Scientist: The target is a bacterial YdhG-like domain-containing protein: MPRPTTIAEYLQAAPREGQPHLRRLYALLKRVAPNAQEAIKWGNPFFVEPRFVFAFSAHKAHVNFVPSAASLAAFGEELKSYRTTQNMLQLPYDQPLPEDLIRRIAEHCVQTVSEREDAGFW

The starting binder is a nanobody, numbered sequentially along its chain: QVQLVESGGGSVQAGGSLRLSCAASGKIDSNYVMGWFRQAPGKEREGVAALILRDGITYYADSVKGRFTVSLDNAKNTVYLQMNSLKPEDTALYYCAAVDSDDGVLFILGYAPYWGQGTQVTVSA

Predicted structure:
Amino acid sequence: MPRPTTIAEYLQAAPREGQPHLRRLYALLKRVAPNAQEAIKWGNPFFVEPRFVFAFSAHKAHVNFVPSAASLAAFGEELKSYRTTQNMLQLPYDQPLPEDLIRRIAEHCVQTVSEREDAGFW
Amino acid sequence: QVQLVESGGGSVQAGGSLRLSCAASGKIDSNYVMGWFRQAPGKEREGVAALILRDGITYYADSVKGRFTVSLDNAKNTVYLQMNSLKPEDTALYYCAAVDSDDGVLFILGYAPYWGQGTQVTVSA
Repeated sequence: MPRPTTIAEYLQAAPREGQPHLRRLYALLKRVAPNAQEAIKWGNPFFVEPRFVFAFSAHKAHVNFVPSAASLAAFGEELKSYRTTQNMLQLPYDQPLPEDLIRRIAEHCVQTVSEREDAGFW
Repeated sequence: QVQLVESGGGSVQAGGSLRLSCAASGKIDSNYVMGWFRQAPGKEREGVAALILRDGITYYADSVKGRFTVSLDNAKNTVYLQMNSLKPEDTALYYCAAVDSDDGVLFILGYAPYWGQGTQVTVSA
């Protein structure tokens, strides 16, 4: 199968076990950021508006949700019961997707994207 | 603690080739992503190529795909960037970078804790 060029293609090529979680995550992020551009950057789904808003990556047993570092930090207390690694929230496919928490983090990303101090997207 | 030292930069005419080297010291294992960024005068730093050490998966910026190849020599703890069919637009300071993560998204975002000092590549028309 050719390498995905859209997030829809990426989801179709993802591990079968993860596709329900990935489709739910994607639908949720589209609703939170309806005006963001979708892109595949080095094999990973990105939402940009026009700067990086959030991304995710599919793995064999989990999906990594990658908000801004500031947004992840802002929810630190609520994230204590979840596994996080290096600015990522790990979401196992064999656990319920915490949609309300993800929605609130994603909304924070959208609300704060213009306020970030770091230099450009890249 | 990881230290990265680039070498192999220089001047070439358009159409030429160069090979950059990035020697890593310290503890590099399969949990790393290593690769290359570049910055041209007056422009933002941009990702060029990356290699995920665990599975050897490589990624390239669209502007270099088919011309550049990133590779690893495990015995020497060294990552290479082979640059073929060079263009004046490839003129930049090239940086090696590394992140202790098996997920390439952090590398793409420039969240690498380890960077080299850079090696200059100049391509004349």

What does the site look like?

Colleague: Every structure and outcome here comes from a computational model, with nothing measured experimentally. The target offers aromatic residues, Trp42 and Trp122 in loops and Phe46 in a strand, along with polar ones such as Asn44 and Ser57. The nanobody meets them mainly through CDR3, with help from CDR2 and the framework.

Scientist: The first round puts isoleucine in place of Tyr59, a CDR2 residue resting against the target's Trp42. What happens?

Colleague: Predicted affinity is far lower, and the model cannot place the binder reliably. A flat ring probably suits that tryptophan better than a branched chain does. The starting design remains the template, the best so far.

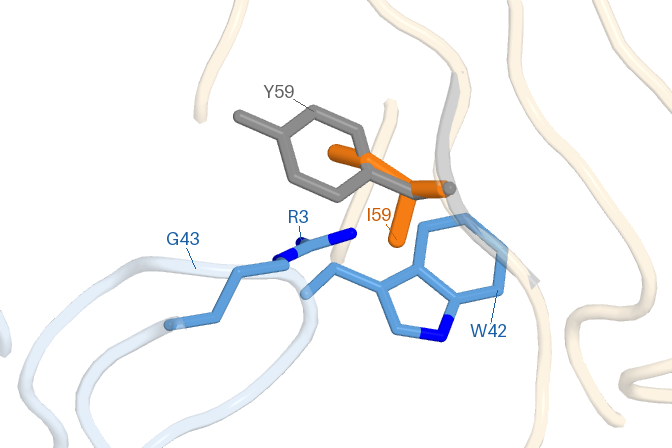
Isoleucine in place of Tyr59, overlaid on the earlier pose near target Arg3, Trp42 and Gly43, with the old side chain gray, the new one orange and target residues blue. Each close-up shows one of several predicted models, with close polar atoms joined by dashes; the description keeps to bonds found in a majority of the models.

Scientist: In CDR3, what about glutamate in place of Asp102 and alanine in place of Ile108? Asp102 has no steady partner, while Ile108 touches the target's Lys41, Trp42, Phe46 and Trp122.

Colleague: The pair is predicted to strengthen binding and becomes the template. Glu102 reaches the target's His59 and hydrogen-bonds to its His62 and Asn64. Ala108 keeps all its partners but Trp122. The binder's Thr58 gains a backbone hydrogen bond to target Arg3, while its Tyr60 and Asp103 lose bonds to Trp42 and Asn64. Longer reach at 102 or less crowding at 108 could be responsible.

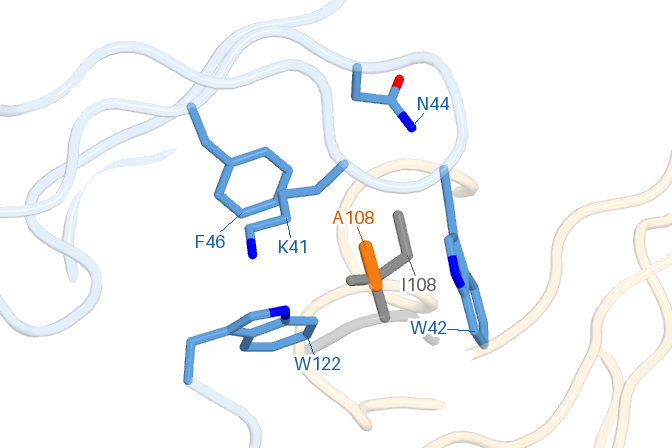
Alanine in place of Ile108, with target Lys41, Trp42, Phe46 and Trp122.

Scientist: Next come tyrosine in place of Ile57 in CDR2 and leucine in place of Gly110 in CDR3. The originals just graze the target's Arg3 and Trp122, respectively.

Colleague: That variant is far less likely to bind, by the model, and has no dependable pose. Either larger side chain may lack room, or the loop may need glycine's flexibility.

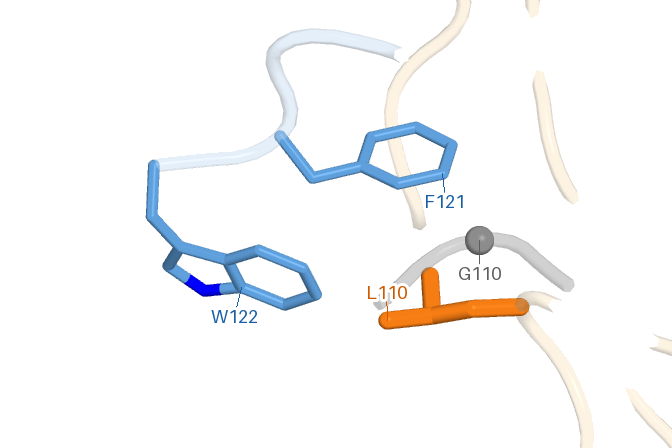
Leucine in place of Gly110, overlaid on the earlier pose near target Phe121 and Trp122.

Scientist: How about glycine in place of Ala50 and tryptophan in place of Leu109? Ala50, in CDR2, meets the target's Trp42, and Leu109 lies among its Phe46, Phe52 and Trp122.

Colleague: It is markedly inferior by the score. Gly50 hardly reaches Trp42, Trp109 loses Phe46, and the binder's Leu106 leaves target Met88. Both a missing methyl group and an oversized ring could loosen the fit.

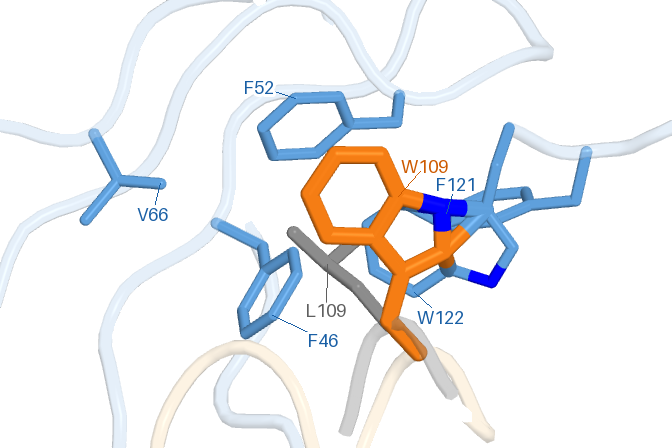
Tryptophan in place of Leu109, with target Phe46, Phe52 and Trp122.

Scientist: Take serine in place of Glu102 and glutamate in place of Asp103. Glu102 holds the target's His59, His62 and Asn64, and Asp103 now only brushes its Met88.

Colleague: Predicted affinity is much lower. Ser102 manages just a backbone hydrogen bond to His59. Glu103 settles against Met88, but the binder's Leu109 loses Phe46. Serine may be too short for that polar patch, though its effect isn't isolated.

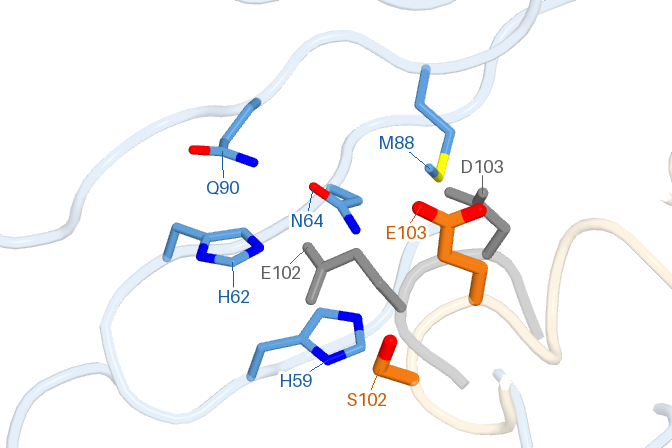
Serine in place of Glu102 and glutamate in place of Asp103, with target His59, His62, Asn64 and Met88.

Scientist: And leucine in place of Val105 with asparagine in place of Ala108? The valine sits on the target's Asn44, Phe46 and Val66, the alanine on its Lys41, Trp42 and Phe46.

Colleague: These mutations are predicted to weaken binding. The pose shifts, Asn108 touches only Trp122, and binder positions 105, 108 and 109 all lose Phe46. The binder's Leu106 also leaves Asn87 and Met88. This stretch seems to need compact side chains.

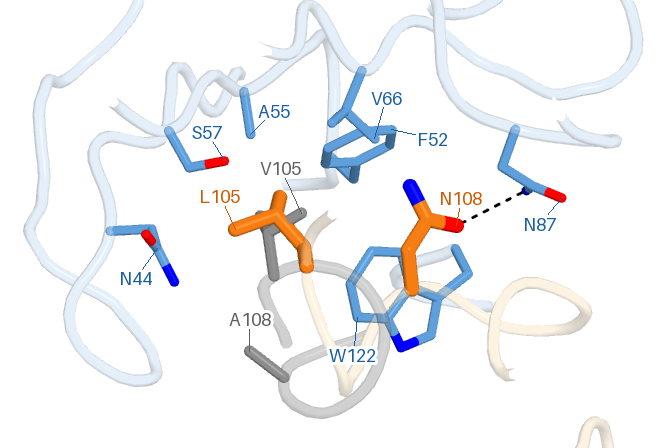
Leucine in place of Val105 and asparagine in place of Ala108, with target Asn44, Ser57, Val66 and Trp122.

Scientist: What does leucine in place of Gly104 do? That CDR3 glycine skims the target's Asn44.

Colleague: It makes the design more likely to bind, by the model, so it joins the template. Leu104 touches Trp42 and Asn44 only lightly, but the binder's framework Phe37 gains Trp42 and its Leu109 gains Phe121. The benefit may be indirect, through a steadier loop.

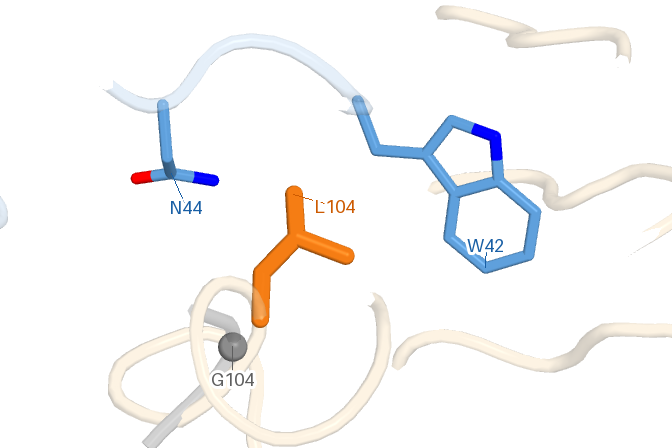
Leucine in place of Gly104, with target Trp42 and Asn44.

Scientist: Consider alanine in place of Tyr59 and arginine in place of Leu109. Tyr59 covers the target's Trp42 and Gly43, and Leu109 touches its Phe46, Phe52 and Phe121.

Colleague: Predicted affinity is far lower, with no trustworthy pose. Losing a ring beside Trp42 could do that, as could pushing a charge among phenylalanines.

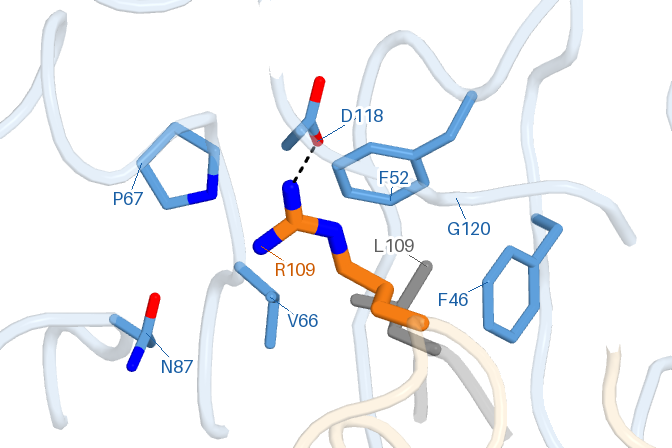
Arginine in place of Leu109, with target Phe46, Phe52 and Val66.

Scientist: At the same positions, with the same partners, what about tryptophan in place of Tyr59 and tyrosine in place of Leu109?

Colleague: This too is greatly inferior by the score. Trp59 keeps Trp42 and Gly43. Tyr109 trades Phe52 for Trp122, including a backbone hydrogen bond, and the binder's Glu102 adds a backbone bond to Asn64. The contacts don't account for so large a drop.

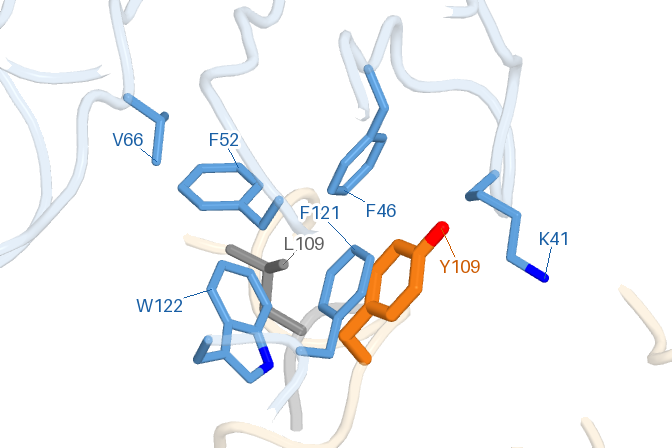
Tyrosine in place of Leu109, with target Phe46, Phe52, Phe121 and Trp122.

Scientist: Now serine in place of Thr58, whose backbone bonds to the target's Arg3, and leucine in place of Tyr111, a CDR3 residue just brushing its Asn87.

Colleague: The model makes that less likely to bind. Both contacts persist, but the binder's Phe37 loses Trp42 and its Val105 loses target Ser57. Any effect on the fit looks indirect.

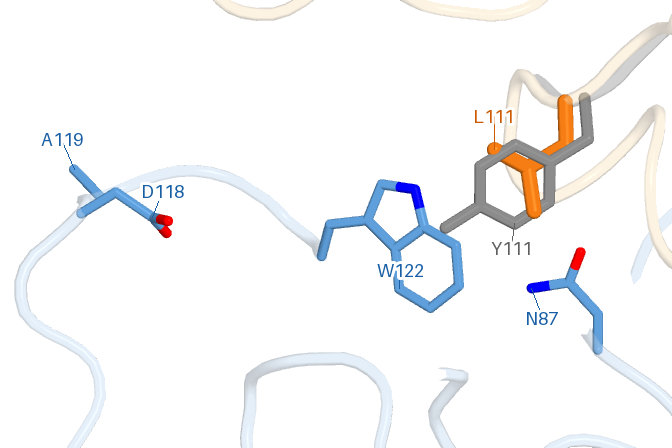
Leucine in place of Tyr111, with target Asn87, Asp118 and Trp122.

Scientist: What about asparagine in place of Leu104, which lightly touches the target's Trp42 and Asn44?

Colleague: Predicted affinity is lower, although Asn104 hydrogen-bonds to the backbone of Trp42. Leucine outdoes both glycine and asparagine, so nonpolar bulk probably matters more here than that bond.

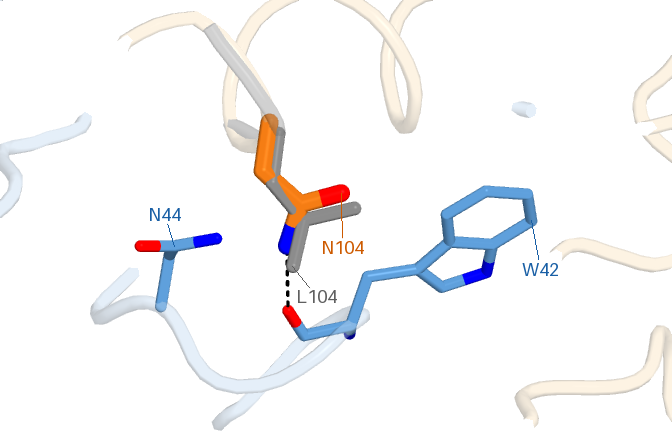
Asparagine in place of Leu104, with target Trp42 and Asn44.

Scientist: And glutamine in place of Val105, which nestles against the target's Asn44, Phe46, Ser57 and Val66?

Colleague: That is predicted to weaken binding severely. Gln105 hydrogen-bonds to Ser57 and reaches Met88, and the binder's Tyr60 regains its bond to Trp42. But its Phe37 loses Trp42 and its Ala108 loses Phe46. A longer chain may disturb neighboring contacts, as leucine may have, and burying an amide carries a cost.

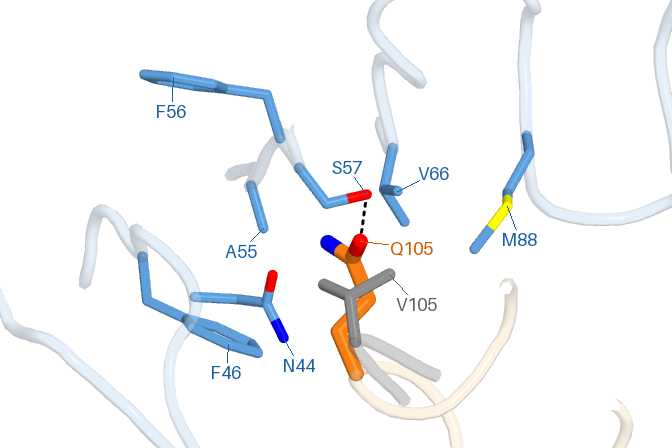
Glutamine in place of Val105, with target Asn44, Phe46, Ser57, Val66 and Met88.

Scientist: Another CDR3 round has proline in place of Asp100, now without a steady partner, and leucine in place of Phe107, which leans on the target's Trp42.

Colleague: The result is superior by the score and becomes the template. Leu107 keeps Trp42, Pro100 makes no lasting contact, and the binder's Leu109 loses Phe121. Proline might stiffen the loop, or leucine might fit more easily, but the contacts don't settle it.

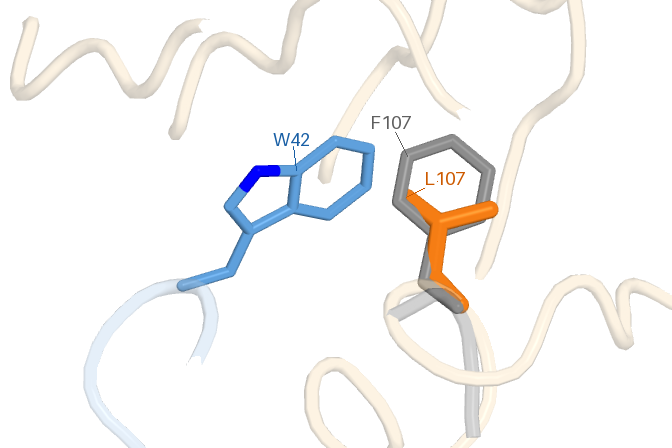
Leucine in place of Phe107, with target Trp42.

Scientist: How do leucine in place of Met34 and lysine in place of Tyr111 fare? Met34, in CDR1, has no steady target contact, and Tyr111 grazes the target's Asn87.

Colleague: Predicted affinity is about the same, so the template stays. Lys111 lies more fully against Asn87, to no evident benefit, and Leu34 still has no partner.

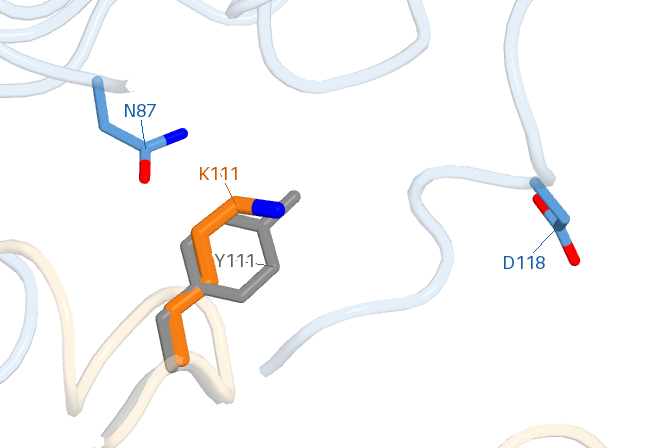
Lysine in place of Tyr111, with target Asn87 and Asp118.

Scientist: Suppose lysine in place of Tyr111, still grazing Asn87, comes with threonine in place of Val99, a CDR3 residue with no steady target contact.

Colleague: Then predicted affinity is higher, and both mutations enter the template. Lys111 touches Asn87 and Trp122, while the binder's Asp103 loses Met88. Thr99 has no lasting partner. Since lysine brought no gain alongside Leu34, threonine may help by shaping the loop, but neither is tested alone.

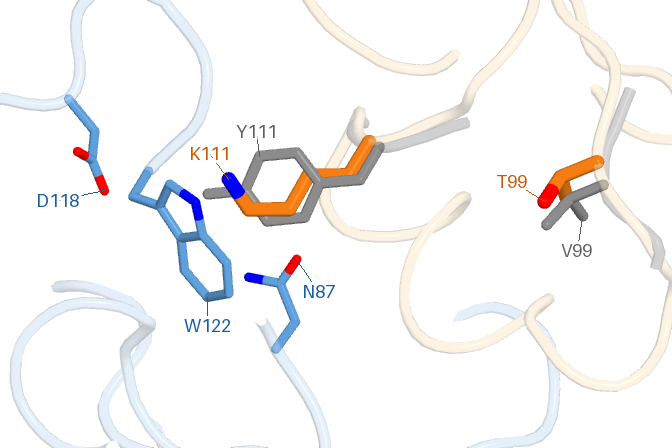
Lysine in place of Tyr111 and threonine in place of Val99, with target Asn87, Asp118 and Trp122.

Scientist: What of lysine in place of Tyr59 and phenylalanine in place of Leu107? Both originals touch the target's Trp42, and Tyr59 also its Gly43.

Colleague: The variant is much less likely to bind, by the model. Both new residues meet Trp42, but Lys59 brings a positive charge near target Arg3, and the binder's Thr58 loses its bond there. The framework's contacts with Trp42 and Gly120 also go. Repulsion is plausible, though the restored phenylalanine may contribute.

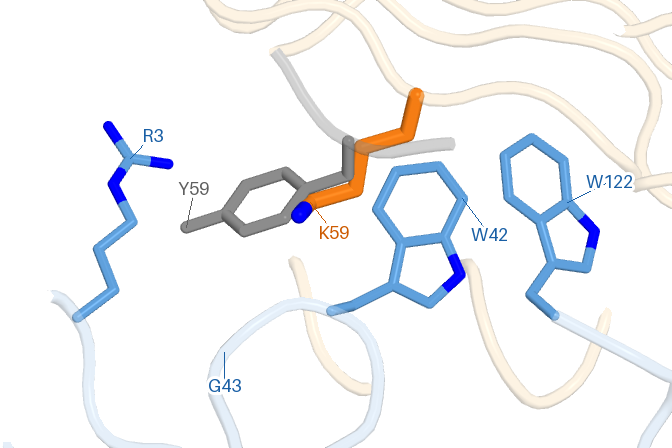
Lysine in place of Tyr59, with target Arg3, Trp42 and Gly43.

Scientist: And isoleucine in place of Ala50 with arginine in place of Leu107, both positions lying against the target's Trp42?

Colleague: They are predicted to weaken binding greatly, and the model finds no convincing arrangement. Extra bulk or a buried charge could spoil the fit around that tryptophan.

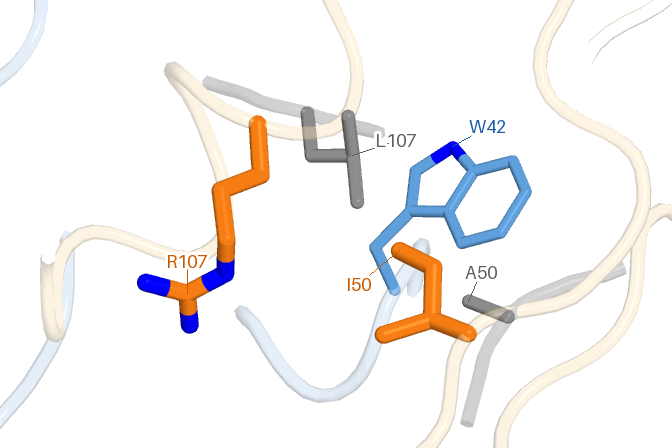
Isoleucine in place of Ala50 and arginine in place of Leu107, with target Trp42.

Scientist: Which design is best overall?

Colleague: The template carrying Thr99, Pro100, Glu102, Leu104, Leu107, Ala108 and Lys111, all in CDR3. Its predicted affinity is far higher than at the start, and the interface is modelled with confidence.

Its sequence is: QVQLVESGGGSVQAGGSLRLSCAASGKIDSNYVMGWFRQAPGKEREGVAALILRDGITYYADSVKGRFTVSLDNAKNTVYLQMNSLKPEDTALYYCAATPSEDLVLLALGKAPYWGQGTQVTVSA

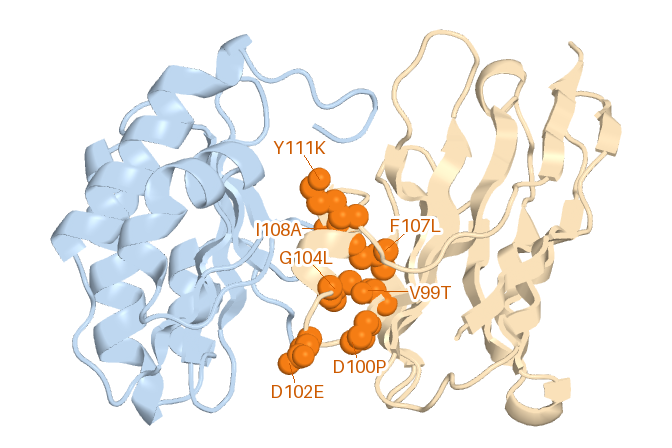
The final complex, with the target pale blue, the binder pale orange and side chains that differ from the start as orange spheres.

Scientist: So what does this target want from a binder?

Colleague: The predictions favor a snug, largely nonpolar enclosure for its Trp42, built from the binder's Phe37, Ala50, Tyr59, Leu104, Leu107 and Ala108. Toward the target's Phe46 they favor compact residues at binder positions 105 and 108, and leucine at 109, which also reaches Phe52 and Trp122. Around the edge, the binder's Thr58 bonds to Arg3, Leu106 meets Asn87 and Met88, and Lys111 meets Asn87 and Trp122. Glu102 arrives with a gain, though its contacts are not prominent in the final interface.

The clearest things to avoid, from single mutations, are isoleucine at 59 and polar amides at 104 or 105, even when those amides add a hydrogen bond. Paired mutations also argue, less firmly, against resizing Ala50, placing rings or a charge at 109, and bringing a positive charge near the target's Arg3.